Designing a minibinder against a Solimonas DUF3293 protein

The target is a DUF3293 domain-containing protein from Solimonas.

Target sequence: MNRAGLEKAYRQALYLAWLPDGELVLRVGPADPQADRRLAGSGSCRRNWALLTPCNPRSERLDAAANQRLYNQLEGELHALSQAWHRSLHRDPSGQWPDEPGFLLIDPPPERAVELGRRYRQNAIVAAELGQESRVVWLDDAAM

Starting binder sequence: MRPLTREERLENMLQNRRILQRFFQEYQSSSSSSPSSSEAARRSLERALRDNEEEIRSFLRSS

All structures and outcomes described here are computed predictions, and none has been measured in an experiment.

What happens with phenylalanine in place of Leu20 and methionine in place of Leu45, two binder residues that reach the target's Trp18 from the first and second helices, respectively? Predicted affinity falls sharply, and the model can no longer place the binder with confidence. The leucines may fit around Trp18 in a way their replacements cannot, though either mutation could be responsible. The starting design remains the running best.

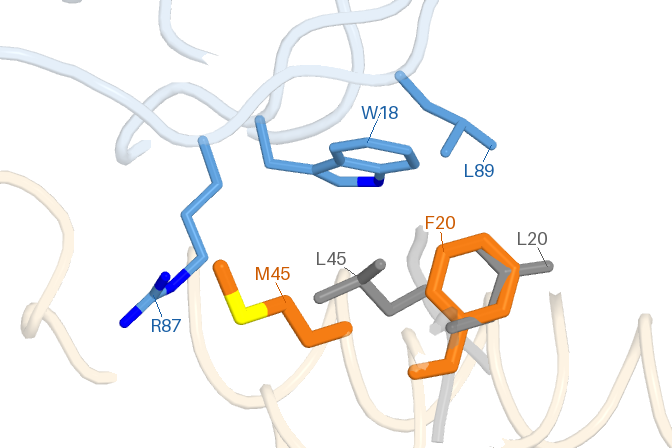
Phenylalanine in place of Leu20 and methionine in place of Leu45, with old side chains gray, new ones orange, and the target's Trp18, Arg87 and Leu89 blue. These views use one predicted model apiece and draw its polar contacts as dashes; the text follows the consensus of the predictions, so the two can differ.

The binder's Ala40, on the second helix, rests against Asp21 in a target loop, so what does phenylalanine in its place do? This mutant is much less likely to bind, by the model. No reliable binding arrangement emerges, perhaps because a rigid ring is too bulky so close to the loop.

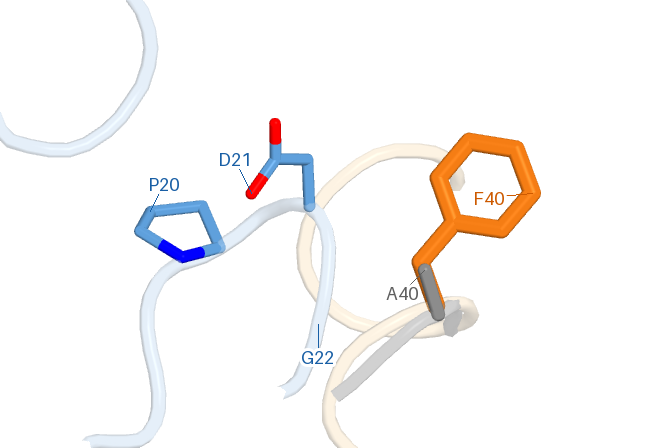
Phenylalanine in place of Ala40, with the target's Pro20, Asp21 and Gly22.

How does the binder fare with leucine in place of Ile19, which lies against the target's Leu89 and Pro101 from the first helix? Its predicted affinity falls. Leucine keeps Pro101 but loses Leu89, suggesting that shape matters here even between side chains of equal size.

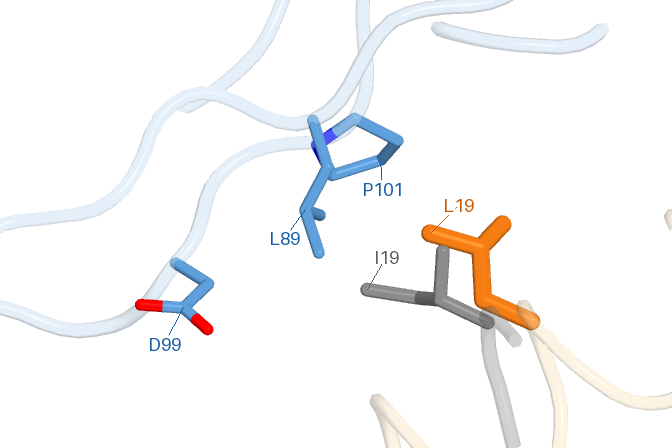
Leucine in place of Ile19, with the target's Leu89, Asp99 and Pro101.

What about tryptophan in place of Phe23, which meets the target's Trp18, Tyr71 and Arg87, together with leucine in place of Ala41, which only grazes Trp18 and the loop after it? Predicted affinity rises, and this mutant becomes the running best. On the first helix, Trp23 keeps the old contacts and adds the target's Ser88 and Pro101, while on the second, Leu41 settles against Trp18. Both plausibly bury more nonpolar surface, but this mutant cannot divide the credit between them.

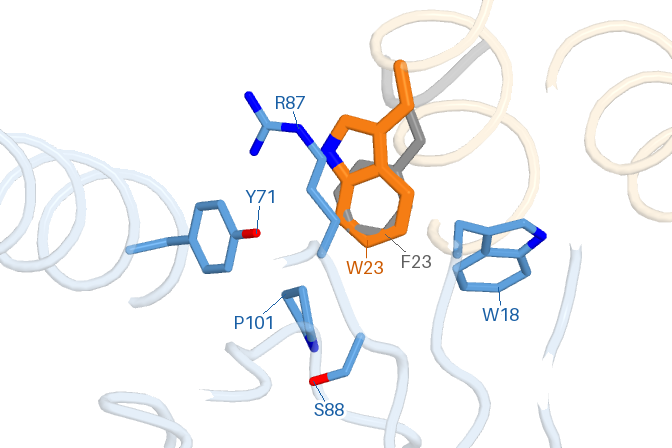
Tryptophan in place of Phe23, with the target's Trp18, Tyr71, Arg87, Ser88 and Pro101.

Gln15 on the binder's first helix touches the target's Ala64, so what follows from arginine in its place? Predicted affinity stays about level, and the mutation is not kept. The arginine only brushes the target's Ala64, Pro98 and Asp99, so its charge seems to find no firm partner.

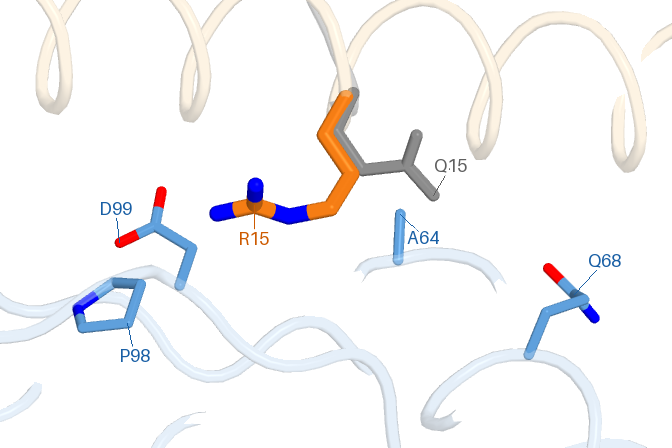
Arginine in place of Gln15, with the target's Ala64, Gln68, Pro98 and Asp99.

One position along, what comes of threonine in place of Asn16, which hydrogen bonds to the target's Asp99? The model finds this mutant more likely to bind, and Thr16 joins Trp23 and Leu41 in the running best. Threonine keeps the hydrogen bond and also nestles against Asp99, probably because it offers a methyl group beside its hydroxyl. Contacts shift elsewhere too and may contribute, including hydrogen bonds from the binder's Leu4 backbone and Asn12 to the target's Gln96 and Arg61, respectively.

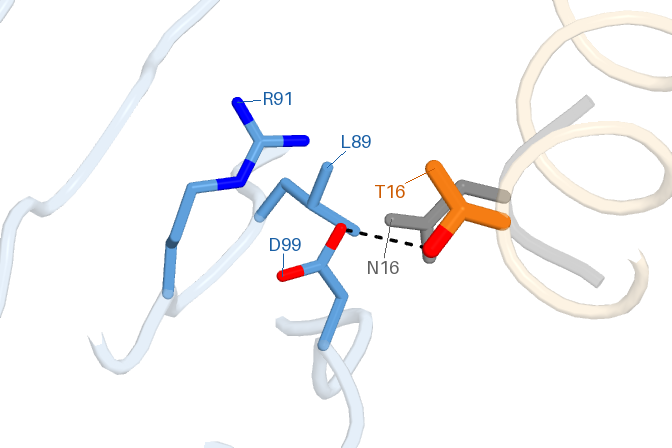
Threonine in place of Asn16, with the target's Leu89, Arg91 and Asp99.

On the binder's second helix, Ser44 touches the target's Gly22 and hydrogen bonds to Trp18 and the Glu23 backbone, while Glu55 has no lasting contact. What do alanine in place of Ser44 and arginine in place of Glu55 do? Predicted affinity hardly moves, and neither is kept. Ala44 lies against Gly22 and Glu23 without the hydrogen bonds, and Arg55 forms a salt bridge with the target's Asp99 but sits beside its positive Arg91. Gains and losses may cancel.

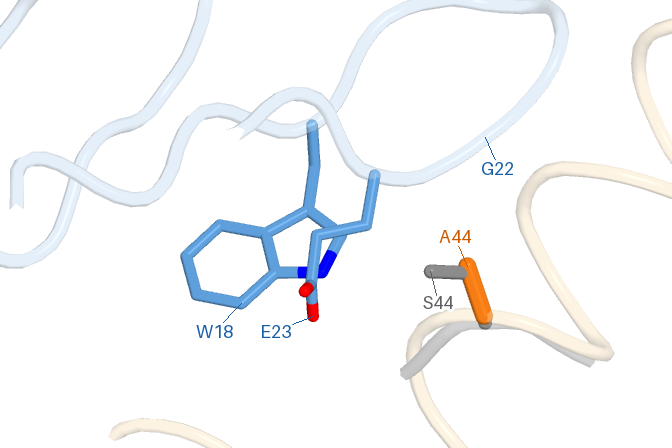
Alanine in place of Ser44, with the target's Trp18, Gly22 and Glu23.

What if the binder has isoleucine in place of Leu20 and alanine in place of Leu45, both of which contact the target's Trp18? There is a large fall in predicted affinity. Neither new side chain stays in touch with the target, which probably leaves the Trp18 ring poorly covered.

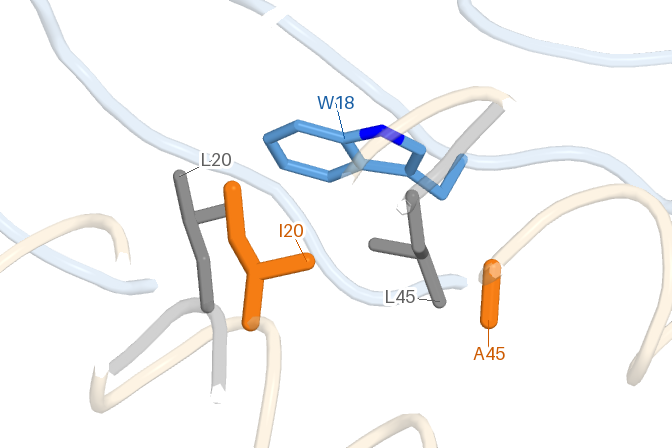
Isoleucine in place of Leu20 and alanine in place of Leu45, with the target's Trp18.

The binder's Leu41 touches the target's Trp18 and Pro20, and Leu45 also meets Trp18. How do phenylalanine in place of Leu41 and isoleucine in place of Leu45 compare? By the model, the mutant is less likely to bind. Both residues still reach Trp18, but the Pro20 contact goes, and the binder's Trp23 loses the target's Ser88. Being hydrophobic is apparently not enough without a matching shape.

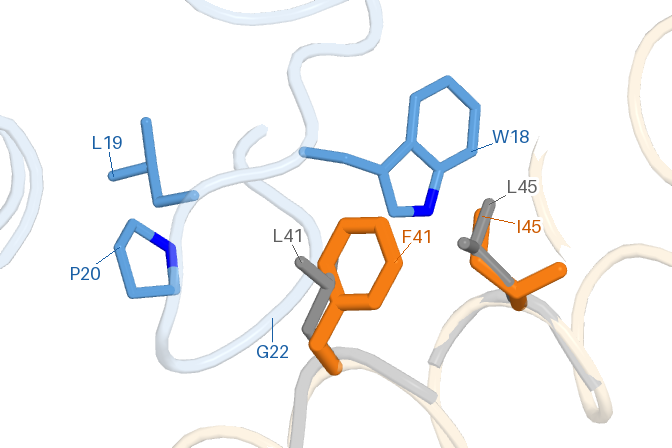
Phenylalanine in place of Leu41 and isoleucine in place of Leu45, with the target's Trp18, Leu19, Pro20 and Gly22.

What is the effect of alanine in place of Ile19, the binder residue spanning the target's Leu89 and Pro101? Predicted affinity falls. Alanine only skims Pro101, and its single methyl group is presumably too short to cover this nonpolar patch.

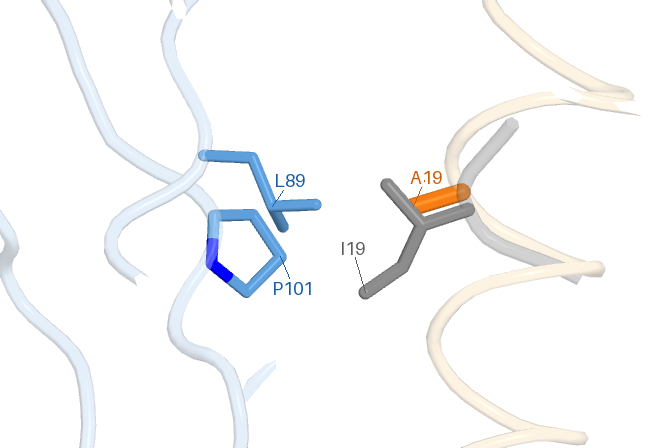
Alanine in place of Ile19, with the target's Leu89 and Pro101.

Arg9 on the binder's first helix scarcely reaches the target loop from Ser94 to Gln96. What happens with methionine in place of Arg9 and isoleucine in place of Leu45, a partner of the target's Trp18? The pair lowers predicted affinity. Met9 makes no stable contact, Ile45 still meets Trp18, and the binder's Trp23 again loses the target's Ser88. Both mutants with Ile45 fall, which casts suspicion on it without isolating it.

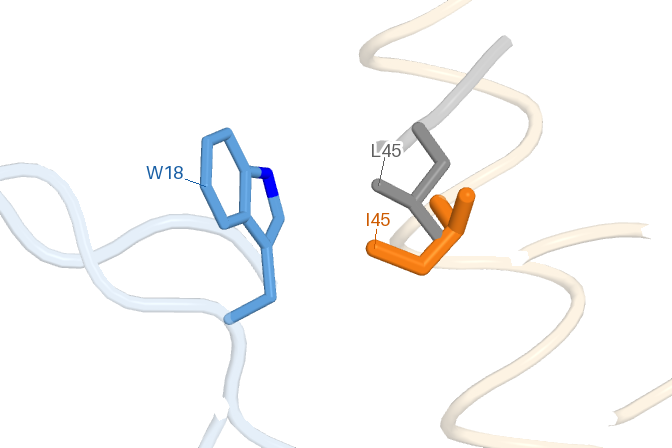
Isoleucine in place of Leu45, with the target's Trp18.

And what of alanine in place of Leu45 alone, at that same contact with the target's Trp18? Predicted affinity falls steeply. Alanine hardly reaches the ring, and the binder's Ile19 slips off the target's Leu89. With only one mutation involved, this points to Leu45 as an anchor that may also steady other contacts.

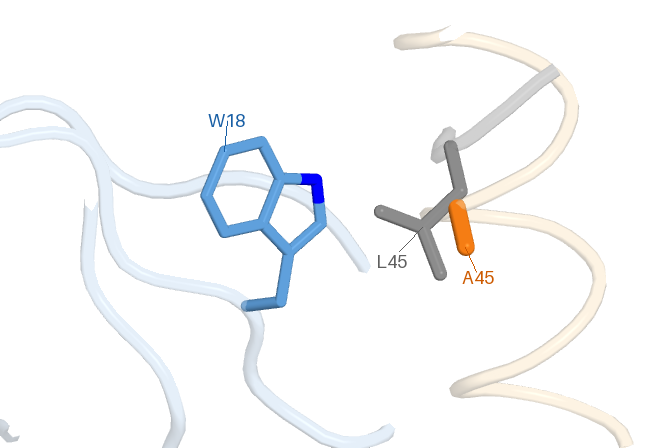
Alanine in place of Leu45, with the target's Trp18.

Leu4 in the binder's opening loop touches the target's Gln96 and bonds to it through the backbone, while Ile19 covers the target's Leu89 and Pro101. What do valine in place of Leu4 and arginine in place of Ile19 bring? The model rates this mutant less likely to bind. Val4 keeps both interactions, whereas Arg19 hydrogen bonds to the target's Gln68 and lies against Tyr71 and Pro101, leaving Leu89. The new polar contact may not repay the lost nonpolar fit.

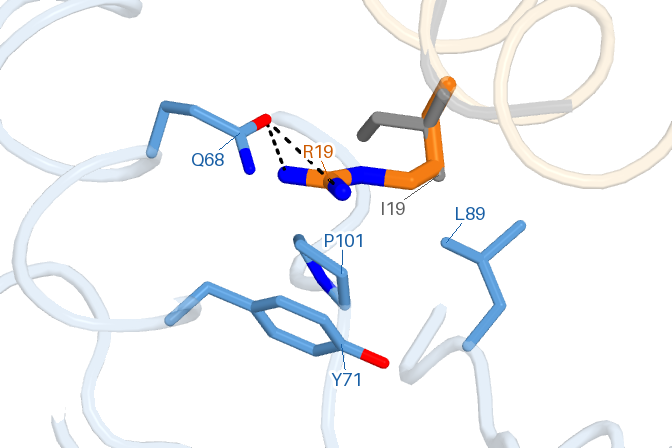
Arginine in place of Ile19, with the target's Gln68, Tyr71, Leu89 and Pro101.

How does the binder respond to threonine in place of Ile19 and histidine in place of Trp23, residues that between them cover the target's Trp18, Tyr71, Arg87, Ser88, Leu89 and Pro101? Predicted affinity falls a long way. Thr19 only grazes Pro101, and His23 keeps just Trp18, Tyr71 and Arg87. Two smaller, more polar side chains likely bury too little of this surface.

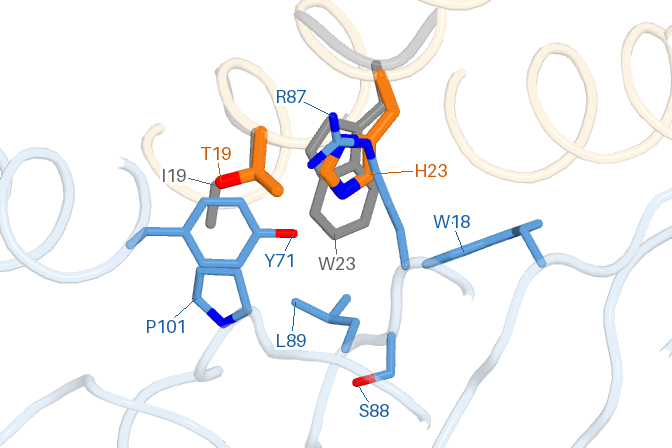
Histidine in place of Trp23 and threonine in place of Ile19, with the target's Trp18, Tyr71, Arg87, Ser88, Leu89 and Pro101.

What about isoleucine in place of Ala40, which touches the target's Asp21, along with arginine in place of Glu55, which has no steady partner? The mutant is about as likely to bind as the running best, by the model, and is not kept. Ile40 still touches Asp21, so some added bulk seems tolerable. Arg55 again pairs with the target's Asp99 close to Arg91, where repulsion may offset attraction.

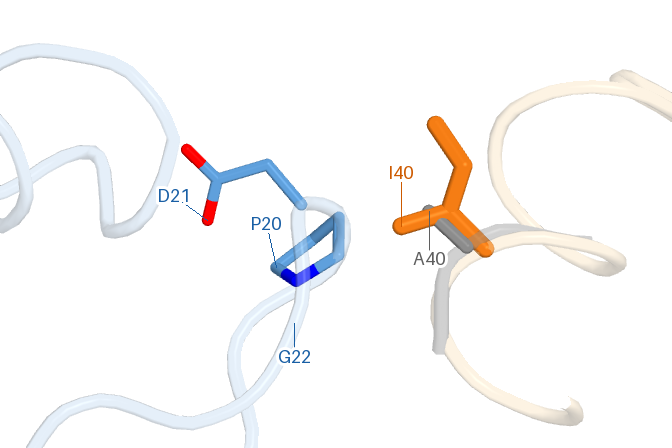
Isoleucine in place of Ala40, with the target's Pro20, Asp21 and Gly22.

The binder's Thr16 both touches and hydrogen bonds to the target's Asp99, so what does arginine in its place change? Predicted affinity holds roughly steady, and threonine stays. Arg16 forms a salt bridge with Asp99 and reaches the target's Leu89, but it nears the like-charged Arg91, and the binder's Ile19 loses Leu89. This looks like an even trade.

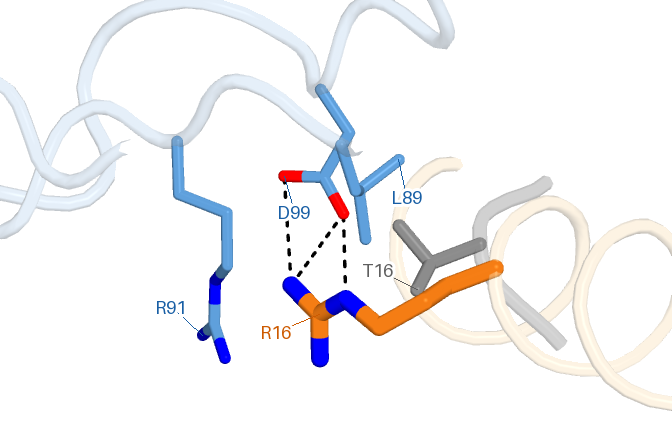
Arginine in place of Thr16, with the target's Leu89, Arg91 and Asp99.

The binder's Trp23 contacts the target's Trp18, Tyr71, Arg87, Ser88 and Pro101, and its Ser44 hydrogen bonds to the target's Trp18 and Glu23. What follows from phenylalanine in place of Trp23 and alanine in place of Ser44? Little changes in predicted affinity, and the running best stands. Phe23 reaches the same residues as tryptophan, while Ala44 touches only the target's Gly22. The serine's hydrogen bonds again appear dispensable.

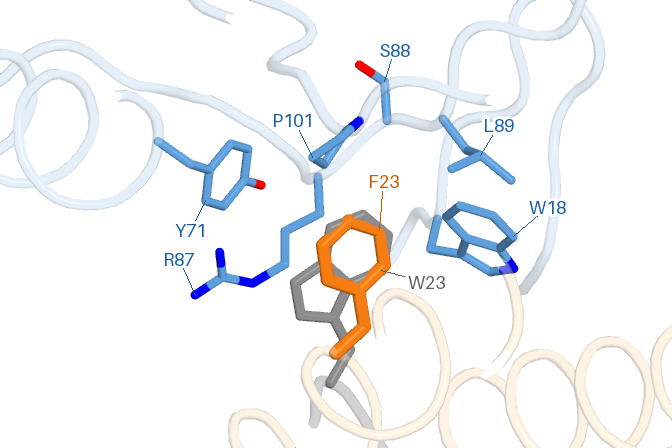
Phenylalanine in place of Trp23, with the target's Trp18, Tyr71, Arg87, Ser88, Leu89 and Pro101.

How does phenylalanine in place of Trp23 do by itself on that same patch? Predicted affinity is about the same, so tryptophan stays. Phenylalanine keeps all of tryptophan's partners, suggesting that either ring serves. This hints that Leu41 drives the earlier gain it shares with Trp23, although that mutation is never tested alone.

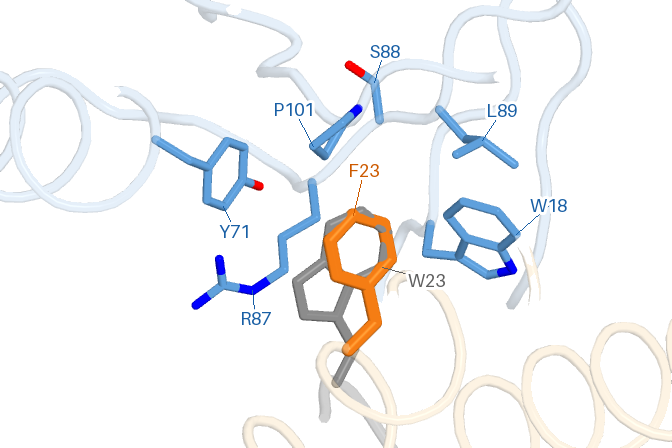
Phenylalanine in place of Trp23 as a single mutation, with the target's Trp18, Tyr71, Arg87, Ser88, Leu89 and Pro101.

What does glutamate in place of Leu45 do where the binder meets the target's Trp18? The model makes this mutant far less likely to bind. Glu45 finds no lasting contact, and the binder's Ile19 loses the target's Leu89. A charged group is costly to bury against a largely nonpolar ring, which probably explains the loss.

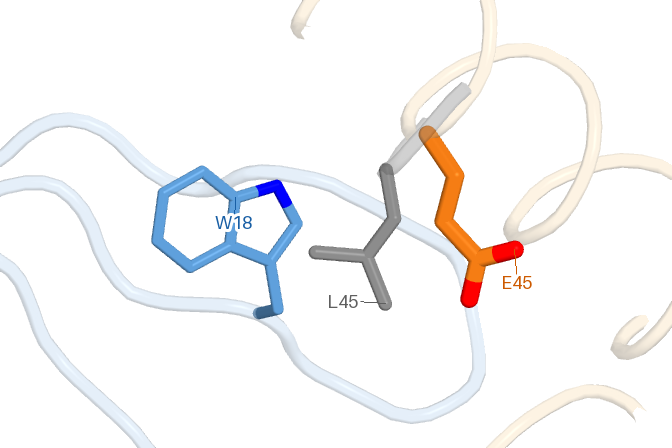
Glutamate in place of Leu45, with the target's Trp18.

The best design overall has threonine in place of Asn16, tryptophan in place of Phe23 and leucine in place of Ala41. Its predicted affinity is far above that of the starting design, and its interface is modelled with confidence.

Final binder sequence: MRPLTREERLENMLQTRRILQRWFQEYQSSSSSSPSSSEALRRSLERALRDNEEEIRSFLRSS

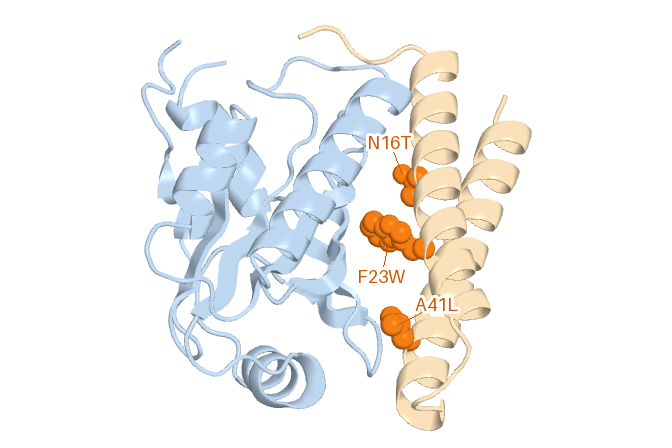
The whole final complex, with the target pale blue, the binder pale orange, and the side chains that differ from the start as orange spheres.

The predictions favor a binder that surrounds the target's Trp18 with leucines at positions 20, 41 and 45, with the clearest evidence for Leu45. They favor isoleucine at binder position 19, across the target's Leu89 and Pro101, and tryptophan or phenylalanine at 23, against Trp18, Tyr71 and Arg87. At binder position 16, threonine suits the target's Asp99 better than asparagine does, and arginine does about as well as threonine.

Binder positions 15, 44 and 55 tolerate the mutations tried without a predicted gain, and position 40 accepts alanine or isoleucine. The predictions argue against phenylalanine at 40, a small or acidic residue at 45, and a shorter, more polar or differently branched residue at 19. Even swaps between hydrophobic residues around the target's Trp18 call for care, since the modelled fit there seems to depend on shape.